User: The target is a eukaryotic molybdopterin synthase catalytic subunit.

Target sequence: MADEKTPVQDLVEISSEPLSLGKYVDAVRDARAGAIATFSGTTRNSFQGRVVMQLEYEAYETMAIRQMHIICAEARKRWPIIALACAHRVGIVPIGHESVIVAASSVHRADALLACHFIIDEIKASVPIWKKEIYADGEVWKENAEFFINNSTSRRSGSALHANKELDKRADTEKNDLSHET

Starting minibinder: MTVEEKKELYFDLFDEFLEKYPGKESEVPYDEFLAFMRDVFARKGAEYPPEALIRKLYLMFQM

This is the structural model for those sequences.
């Protein structure tokens, strides 16, 4: 049963503990809802031909929580949403485990599905979260590429990634897509 | 600047702003925020970010 005194139905978390989908589904459950949509982002075991062992995430918690609330508010401007929950895990996230969960409830399924999709895209584009990819043969820090790239006039393409042993960054991206130089 | 160094730059920026305006960050006018940004990036010797990113950062503090 929904709390009649709750002014905002958004649960936003940054957690060092494993994320449980059931928690966020329960957080958005409401008698008025005909739909709950969810997204779970999980660690894959490979990236660009390399074996991924695990990911490690760091976030500036205060600012990440604020940005996630901003994203939730933006979603509510676009769709009639009953409740929202989103959480991002920090620290080590093993293969197959969730780094991020989004849940949205609404009267009609289209709104929940669209809001869920929008929220995960915006989290990846704008929340100040960094990840370190840990491979069998090394490790590489990655930024949330869209956070920095989408706001730069020097981008080669909107979501293109760069990688290499590179010492500097955005303003001087080499001729390759994204190189993993360091 | 490496990705890790850029992460530390933004963590430091967040720390400094929140410490400078404890509990008052949402009351800081945009011009004052811009002066803060110029000071931080000048001291760190880092490439000044595009205006779109600056506005996004300002919104985070206004929350």
């Amino acid at each position: 049963m929904a709390d009649e005194k709750t002014p905002v139905q958004d649960l936003v978390e940054i957690s060092s503990e494993p994320l449980s989908l059931g928690k966020y589904v329960d957080a958005v459950r409401d008698a008025r809802a005909g739909a709950i949509a969810t997204f779970s982002g999980t660690t894959r075991n490979s990236f660009q031909g390399r074996v991924v062992m695990q990911l490690e995430y760091e976030a500036y918690e205060t600012m990440a929580i604020r940005q996630m609330h901003i994203i939730c508010a933006e979603a509510r401007k676009r769709w009639p949403i009953i409740a929202l929950a989103c959480a991002h895990r920090v620290g080590i996230v093993p293969i197959g485990h969730e780094s991020v969960i989004v849940a949205a409830s609404s009267v009609h399924r289209a709104d929940a599905l669209l809001a869920c999709h929008f929220i995960i895209d915006e989290i990846k584009a704008s929340v100040p979260i960094w990840k370190k990819e840990i491979y069998a043969d090394g490790e590489v820090w990655k930024e949330n590429a869209e956070f920095f790239i989408n706001n730069s006039t020097s981008r080669r393409s909107g979501s293109a990634l760069h990688a290499n042993k590179e010492l500097d960054k955005r303003a001087d991206t080499e001729k390759n897509d994204l190189s993993h130089e360091t | 600047m490496t990705v890790e160094e850029k992460k530390e730059l933004y963590f430091d920026l967040f720390d400094e702003f929140l410490e400078k305006y404890p509990g008052k960050e949402s009351e800081v006018p945009y011009d004052e925020f811009l002066a803060f940004m110029r000071d931080v990036f000048a001291r760190k010797g880092a490439e000044y970010p595009p205006e779109a990113l600056i506005r996004k950062l300002y919104l985070m503090f206004q929350m």

All structures and effects on binding discussed here come from computed models of the complex, not from measurements.

The first round is D39S, in the binder's second helix, where Asp39 makes no consistent contact with the target. What happens?

Advisor: The edit is predicted to be harmless, with no gain either. Ser39 also stays clear of the target, which probably explains the tie, although the binder shifts in the model. The starting design is kept.

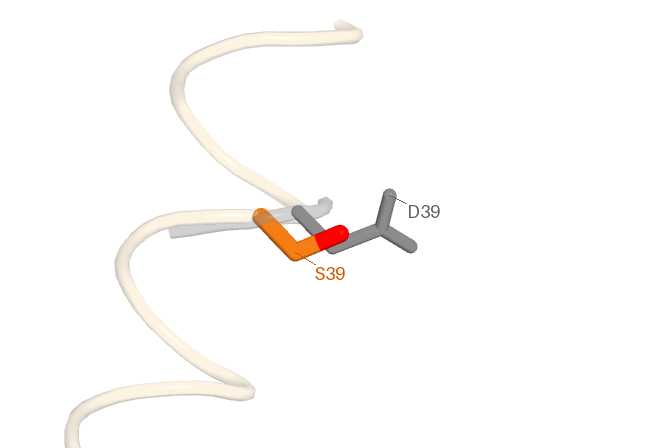
D39S, with no target residue near enough to draw; close-ups show the old side chain in gray, the new one in orange and target residues in blue. These views use one predicted model apiece and draw its polar contacts as dashes; a bond that most other predictions lack is treated as absent in the text.

User: What about Y10L? In the binder's first helix, Tyr10 rests against the target's Trp130 and Phe148.

Advisor: Predicted binding is about the same, so Tyr10 stays. Leucine still touches Trp130 and trades Phe148 for the target's Phe147, suggesting that this aromatic patch accepts more than one hydrophobic shape.

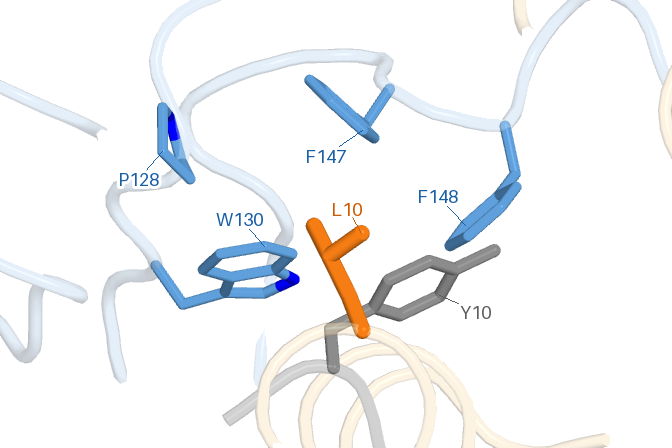
Y10L beside the target's Pro128, Trp130, Phe147 and Phe148.

User: The binder's Asp15 lies against the target's Tyr60 and hydrogen-bonds with it, including through the backbone. How does D15S fare?

Advisor: It is predicted to destabilize the complex and is dropped. Serine keeps the hydrogen bonding but no longer sits snugly against Tyr60, and the binder's Leu53 leaves the target's Phe148. Aspartate's size or charge may supply something that hydrogen bonding alone does not.

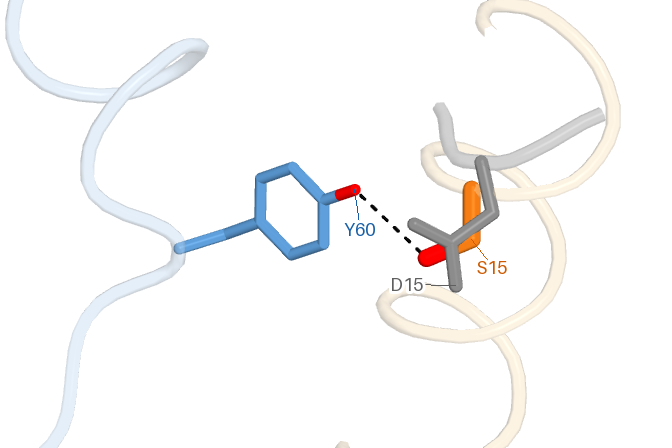
D15S with the target's Tyr60.

User: Next is L18S/F61L. The binder's Leu18, in helix 1, touches the target's Tyr60. Its Phe61, in helix 3, meets the target's Met63 and makes a backbone hydrogen bond to the target's Arg66.

Advisor: This variant is predicted to bind far more weakly, and neither edit is kept. Ser18 has no lasting contact, while Leu61 retains the target's Met63 but loses the bond to Arg66. The salt bridge from the binder's Glu25 to Arg66 also goes. Shrinking two hydrophobic side chains plausibly loosens this region, but their effects cannot be separated.

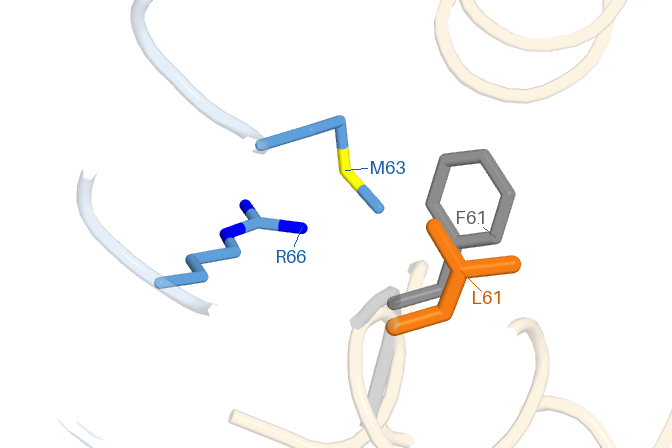
F61L next to the target's Met63 and Arg66.

User: And T2S? Thr2 sits in the binder's opening loop, without a regular partner on the target.

Advisor: The predicted effect is neutral, and Thr2 remains. Serine finds no regular partner either, so the missing methyl group seems to matter little.

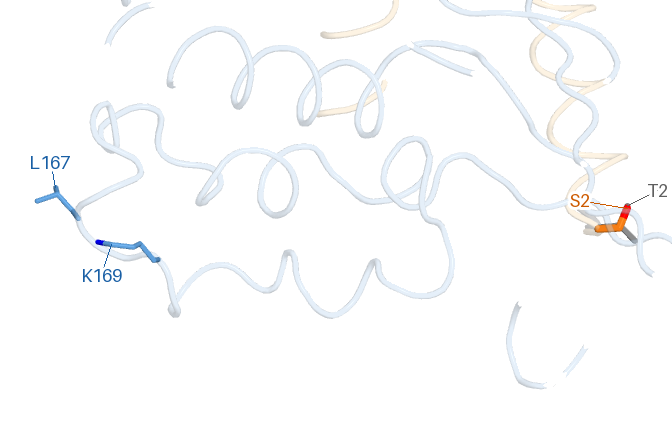
T2S, shown with the target's Leu167 and Lys169.

User: Beside it, the binder's Val3 touches the target's Glu143. What does V3A do?

Advisor: It leaves predicted binding essentially unchanged and is not adopted. The binder moves so that Ala3 meets the target strand at Trp141, Lys142 and Glu143. A closer approach may offset the smaller side chain.

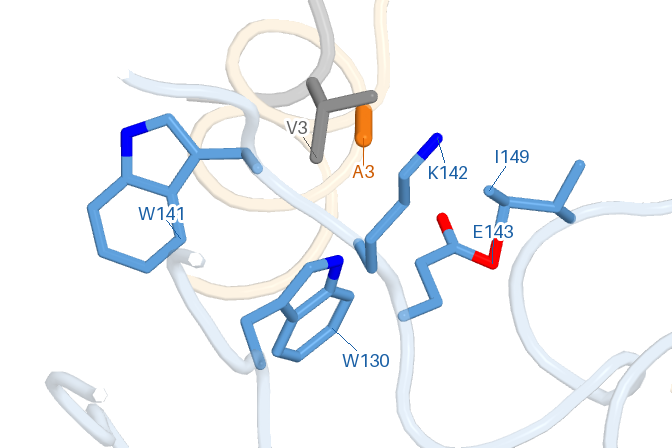
V3A with target residues including Trp141, Lys142 and Glu143.

User: How about E47P, in a binder loop where Glu47 does not engage the target?

Advisor: The variant is neither a better nor a poorer predicted binder. Pro47 is also away from the interface, and the loop apparently tolerates its rigidity, though the binder's Leu53 slips off the target's Phe148 and Asn151. The starting sequence is still the best design so far.

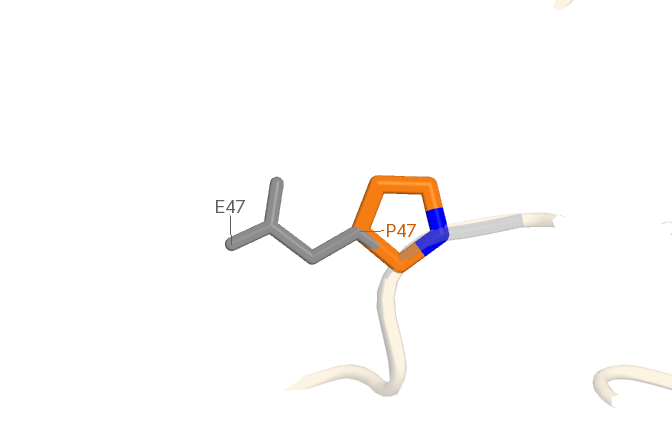
E47P, with the old binder overlaid on the new pose and no target residue within drawing range.

User: This round is L18F. The binder's Leu18 contacts only the target's Tyr60.

Advisor: The edit is predicted to stabilize the complex, giving a new best design so far. Phe18 keeps Tyr60 and also reaches Thr62, Met63 and Arg66 on the adjoining target helix. The larger, flat ring probably covers nonpolar surface that leucine leaves exposed, including the hydrocarbon part of the arginine.

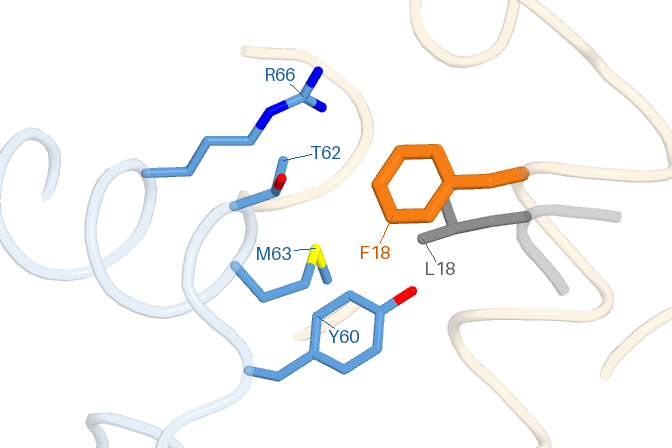
L18F among the target's Tyr60, Thr62, Met63 and Arg66.

User: With the binder's Phe18 against those four target residues, what follows from F18Y?

Advisor: The predicted effect is strongly negative, so Phe18 stays. Tyr18 still touches the target's Tyr60, Thr62 and Met63, but hydrogen-bonds to Arg66 instead of lying against it. The hydroxyl may be costly to strip of water or awkward to fit, though the contacts alone hardly explain so large a drop.

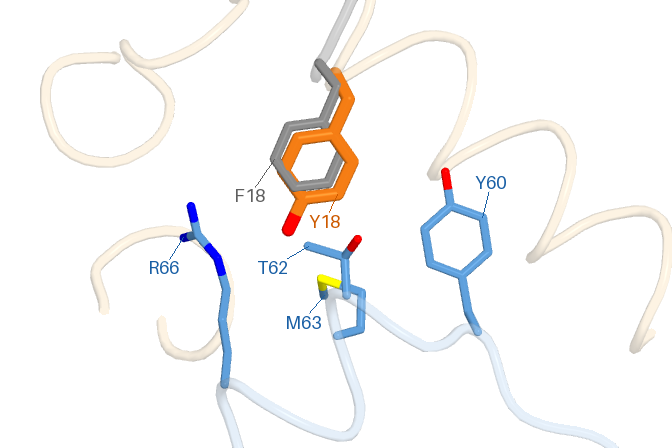
F18Y and the target's Tyr60, Thr62, Met63 and Arg66.

User: In helix 3, the binder's Leu53 leans on the target's Phe147 and Phe148. Does L53M change anything?

Advisor: It is predicted to bind about as tightly, and Leu53 is retained. Methionine contacts the same two rings, so it likely does the same hydrophobic job. New contacts from the binder's Lys6 and Ala52 bring no evident benefit.

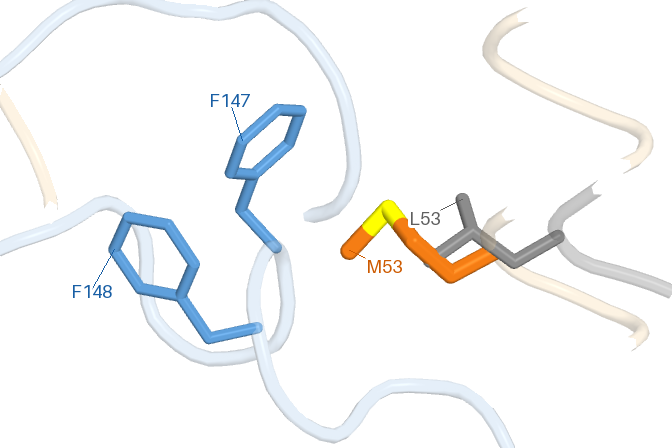
L53M with the target's Phe147 and Phe148.

User: What of F18I, replacing the binder ring that spans the target's Tyr60, Thr62, Met63 and Arg66?

Advisor: That makes a poorer predicted binder and is set aside. Ile18 reaches only Tyr60, and as the binder shifts, its Met60 and Phe61 lose their backbone hydrogen bonds to Arg66. Being hydrophobic seems insufficient here without the reach of a ring.

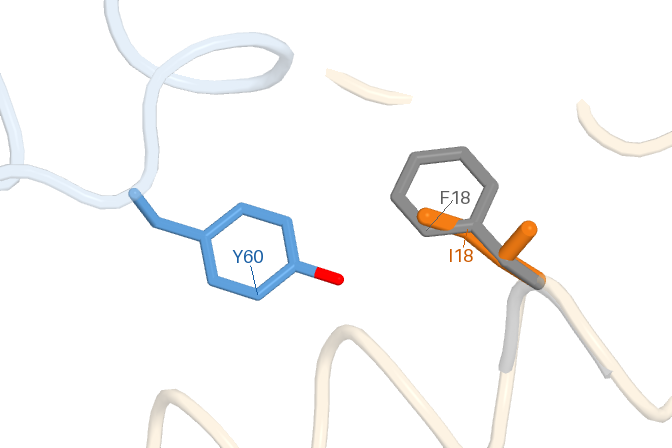
F18I near the target's Tyr60, with the old binder superimposed on the new pose.

User: V3A comes up again, now alongside Phe18. Here the binder's Val3 touches the target's Glu143 and Asn144.

Advisor: Once more it is predicted to be harmless without helping, and Val3 stays. Ala3 contacts the target's Trp141 and Lys142 instead. The two ties suggest that either small side chain suits this strand.

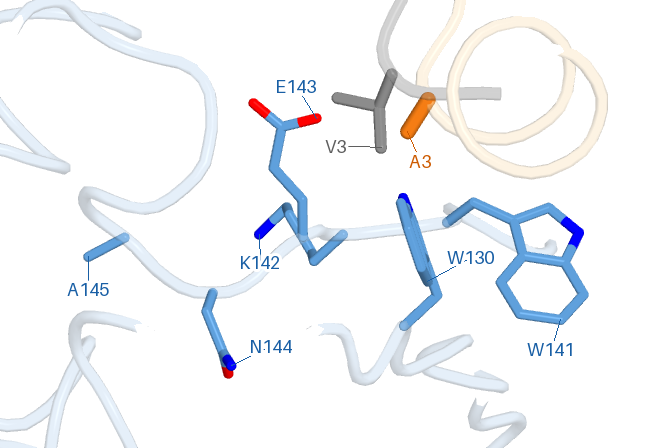
V3A with the target's Trp130 and the stretch from Trp141 to Ala145.

User: In the best design so far, Lys56 on helix 3 touches the target's Ser126. How does K56R do?

Advisor: The variant is predicted to bind more tightly, so Arg56 is carried forward with Phe18. It keeps Ser126, lies against the target's Phe147 and hydrogen-bonds to that residue's backbone. Both side chains are positive, so the gain probably comes from arginine's longer reach and broad hydrogen-bonding tip.

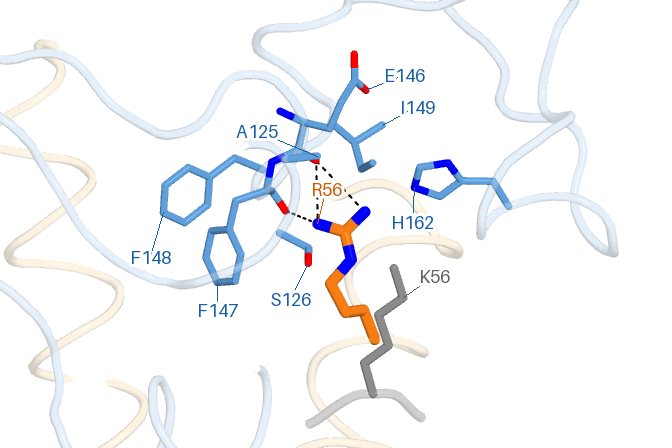
K56R amid target residues including Ser126, Phe147 and Ile149.

User: Now K7G/L53I. The binder's Lys7 contacts the target's Trp130 and Glu58, forming a salt bridge with the latter, and its Leu53 touches the target's Phe147 and Phe148.

Advisor: Together they are predicted to be very harmful, and both are discarded. Gly7 loses the salt bridge and only grazes Trp130. Ile53 keeps just Phe148, and the binder's Arg56 and Met60 no longer rest on Phe147. Glycine may also weaken the helix, and isoleucine's branching may fit poorly, but neither edit is tested alone.

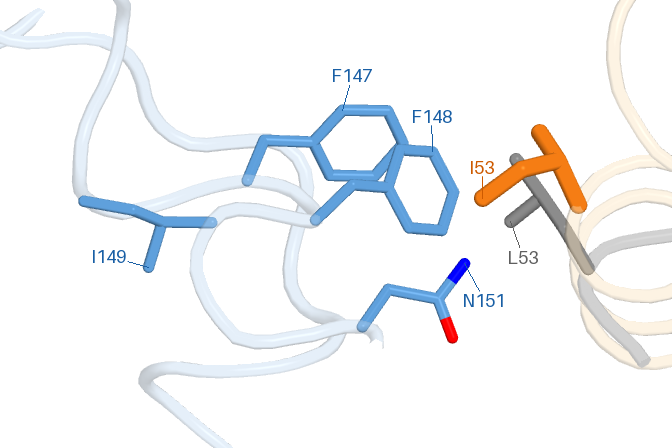
L53I with the target's Phe147, Phe148, Ile149 and Asn151.

User: What about E4Y/L57I? The binder's Glu4 touches and hydrogen-bonds to the target's Trp141, while its Leu57 only brushes the target's Met63 and Phe147.

Advisor: The predicted effect is positive, and both edits join the best design so far. Tyr4 lies against Trp141 without the hydrogen bond, and Ile57 has only a glancing contact with the target's Met63. Pairing two aromatic rings may help, or isoleucine may adjust how helix 3 sits. The credit cannot be assigned to either alone.

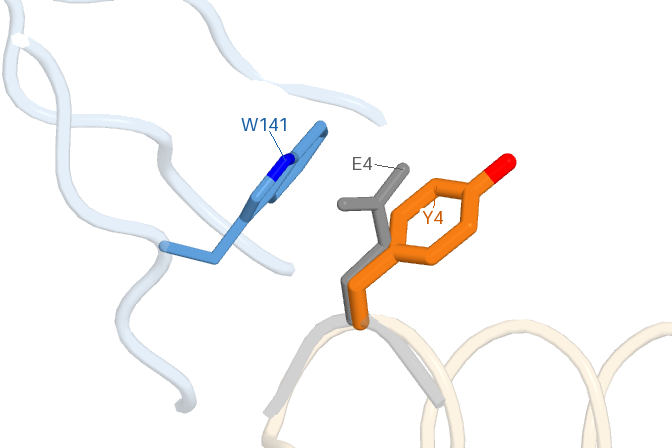
E4Y beside the target's Trp141.

User: Which design comes out best overall?

Advisor: The one carrying E4Y/L18F/K56R/L57I. It is a far better predicted binder than the start, and its interface is modelled with confidence.

Final sequence: MTVYEKKELYFDLFDEFFEKYPGKESEVPYDEFLAFMRDVFARKGAEYPPEALIRRIYLMFQM

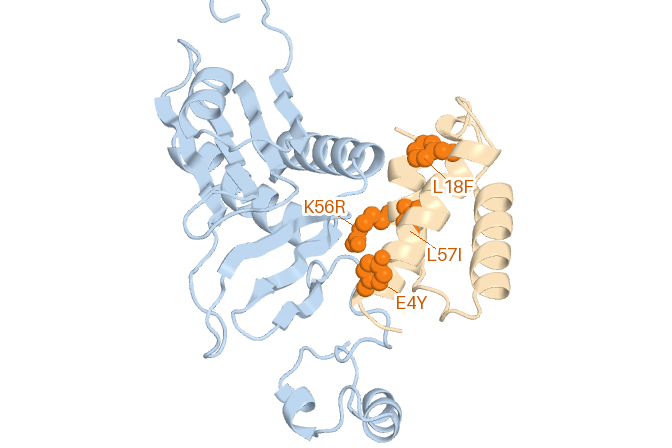
The whole final complex, with the target in pale blue, the binder in pale orange and the side chains that differ from the start as orange spheres.

User: So what does this target want from a binder?

Advisor: The predictions favor a largely hydrophobic face on helices 1 and 3, supported by well-placed polar groups. The clearest preference is for phenylalanine at binder position 18, spanning the target's Tyr60, Thr62, Met63 and Arg66. The binder's Phe11, Phe14 and Asp15 also gather around Tyr60, with aspartate preferred over serine at 15.

At binder position 56, arginine is favored over lysine, probably because it reaches the backbone of the target's Phe147. Leucine or methionine at 53 covers that residue's ring and its neighbor Phe148. The binder's Tyr4, against the target's Trp141, is favored as a pair with Ile57. The final model also keeps salt bridges from the binder's Lys7 and Glu25 to the target's Glu58 and Arg66, respectively, and backbone hydrogen bonds from the binder's Met60 and Phe61 to Arg66.

The predictions argue against tyrosine or isoleucine at binder position 18, serine at 15, and the pairs L18S/F61L and K7G/L53I. The edits tried at binder positions 2, 3, 10, 39 and 47 make little difference to predicted binding.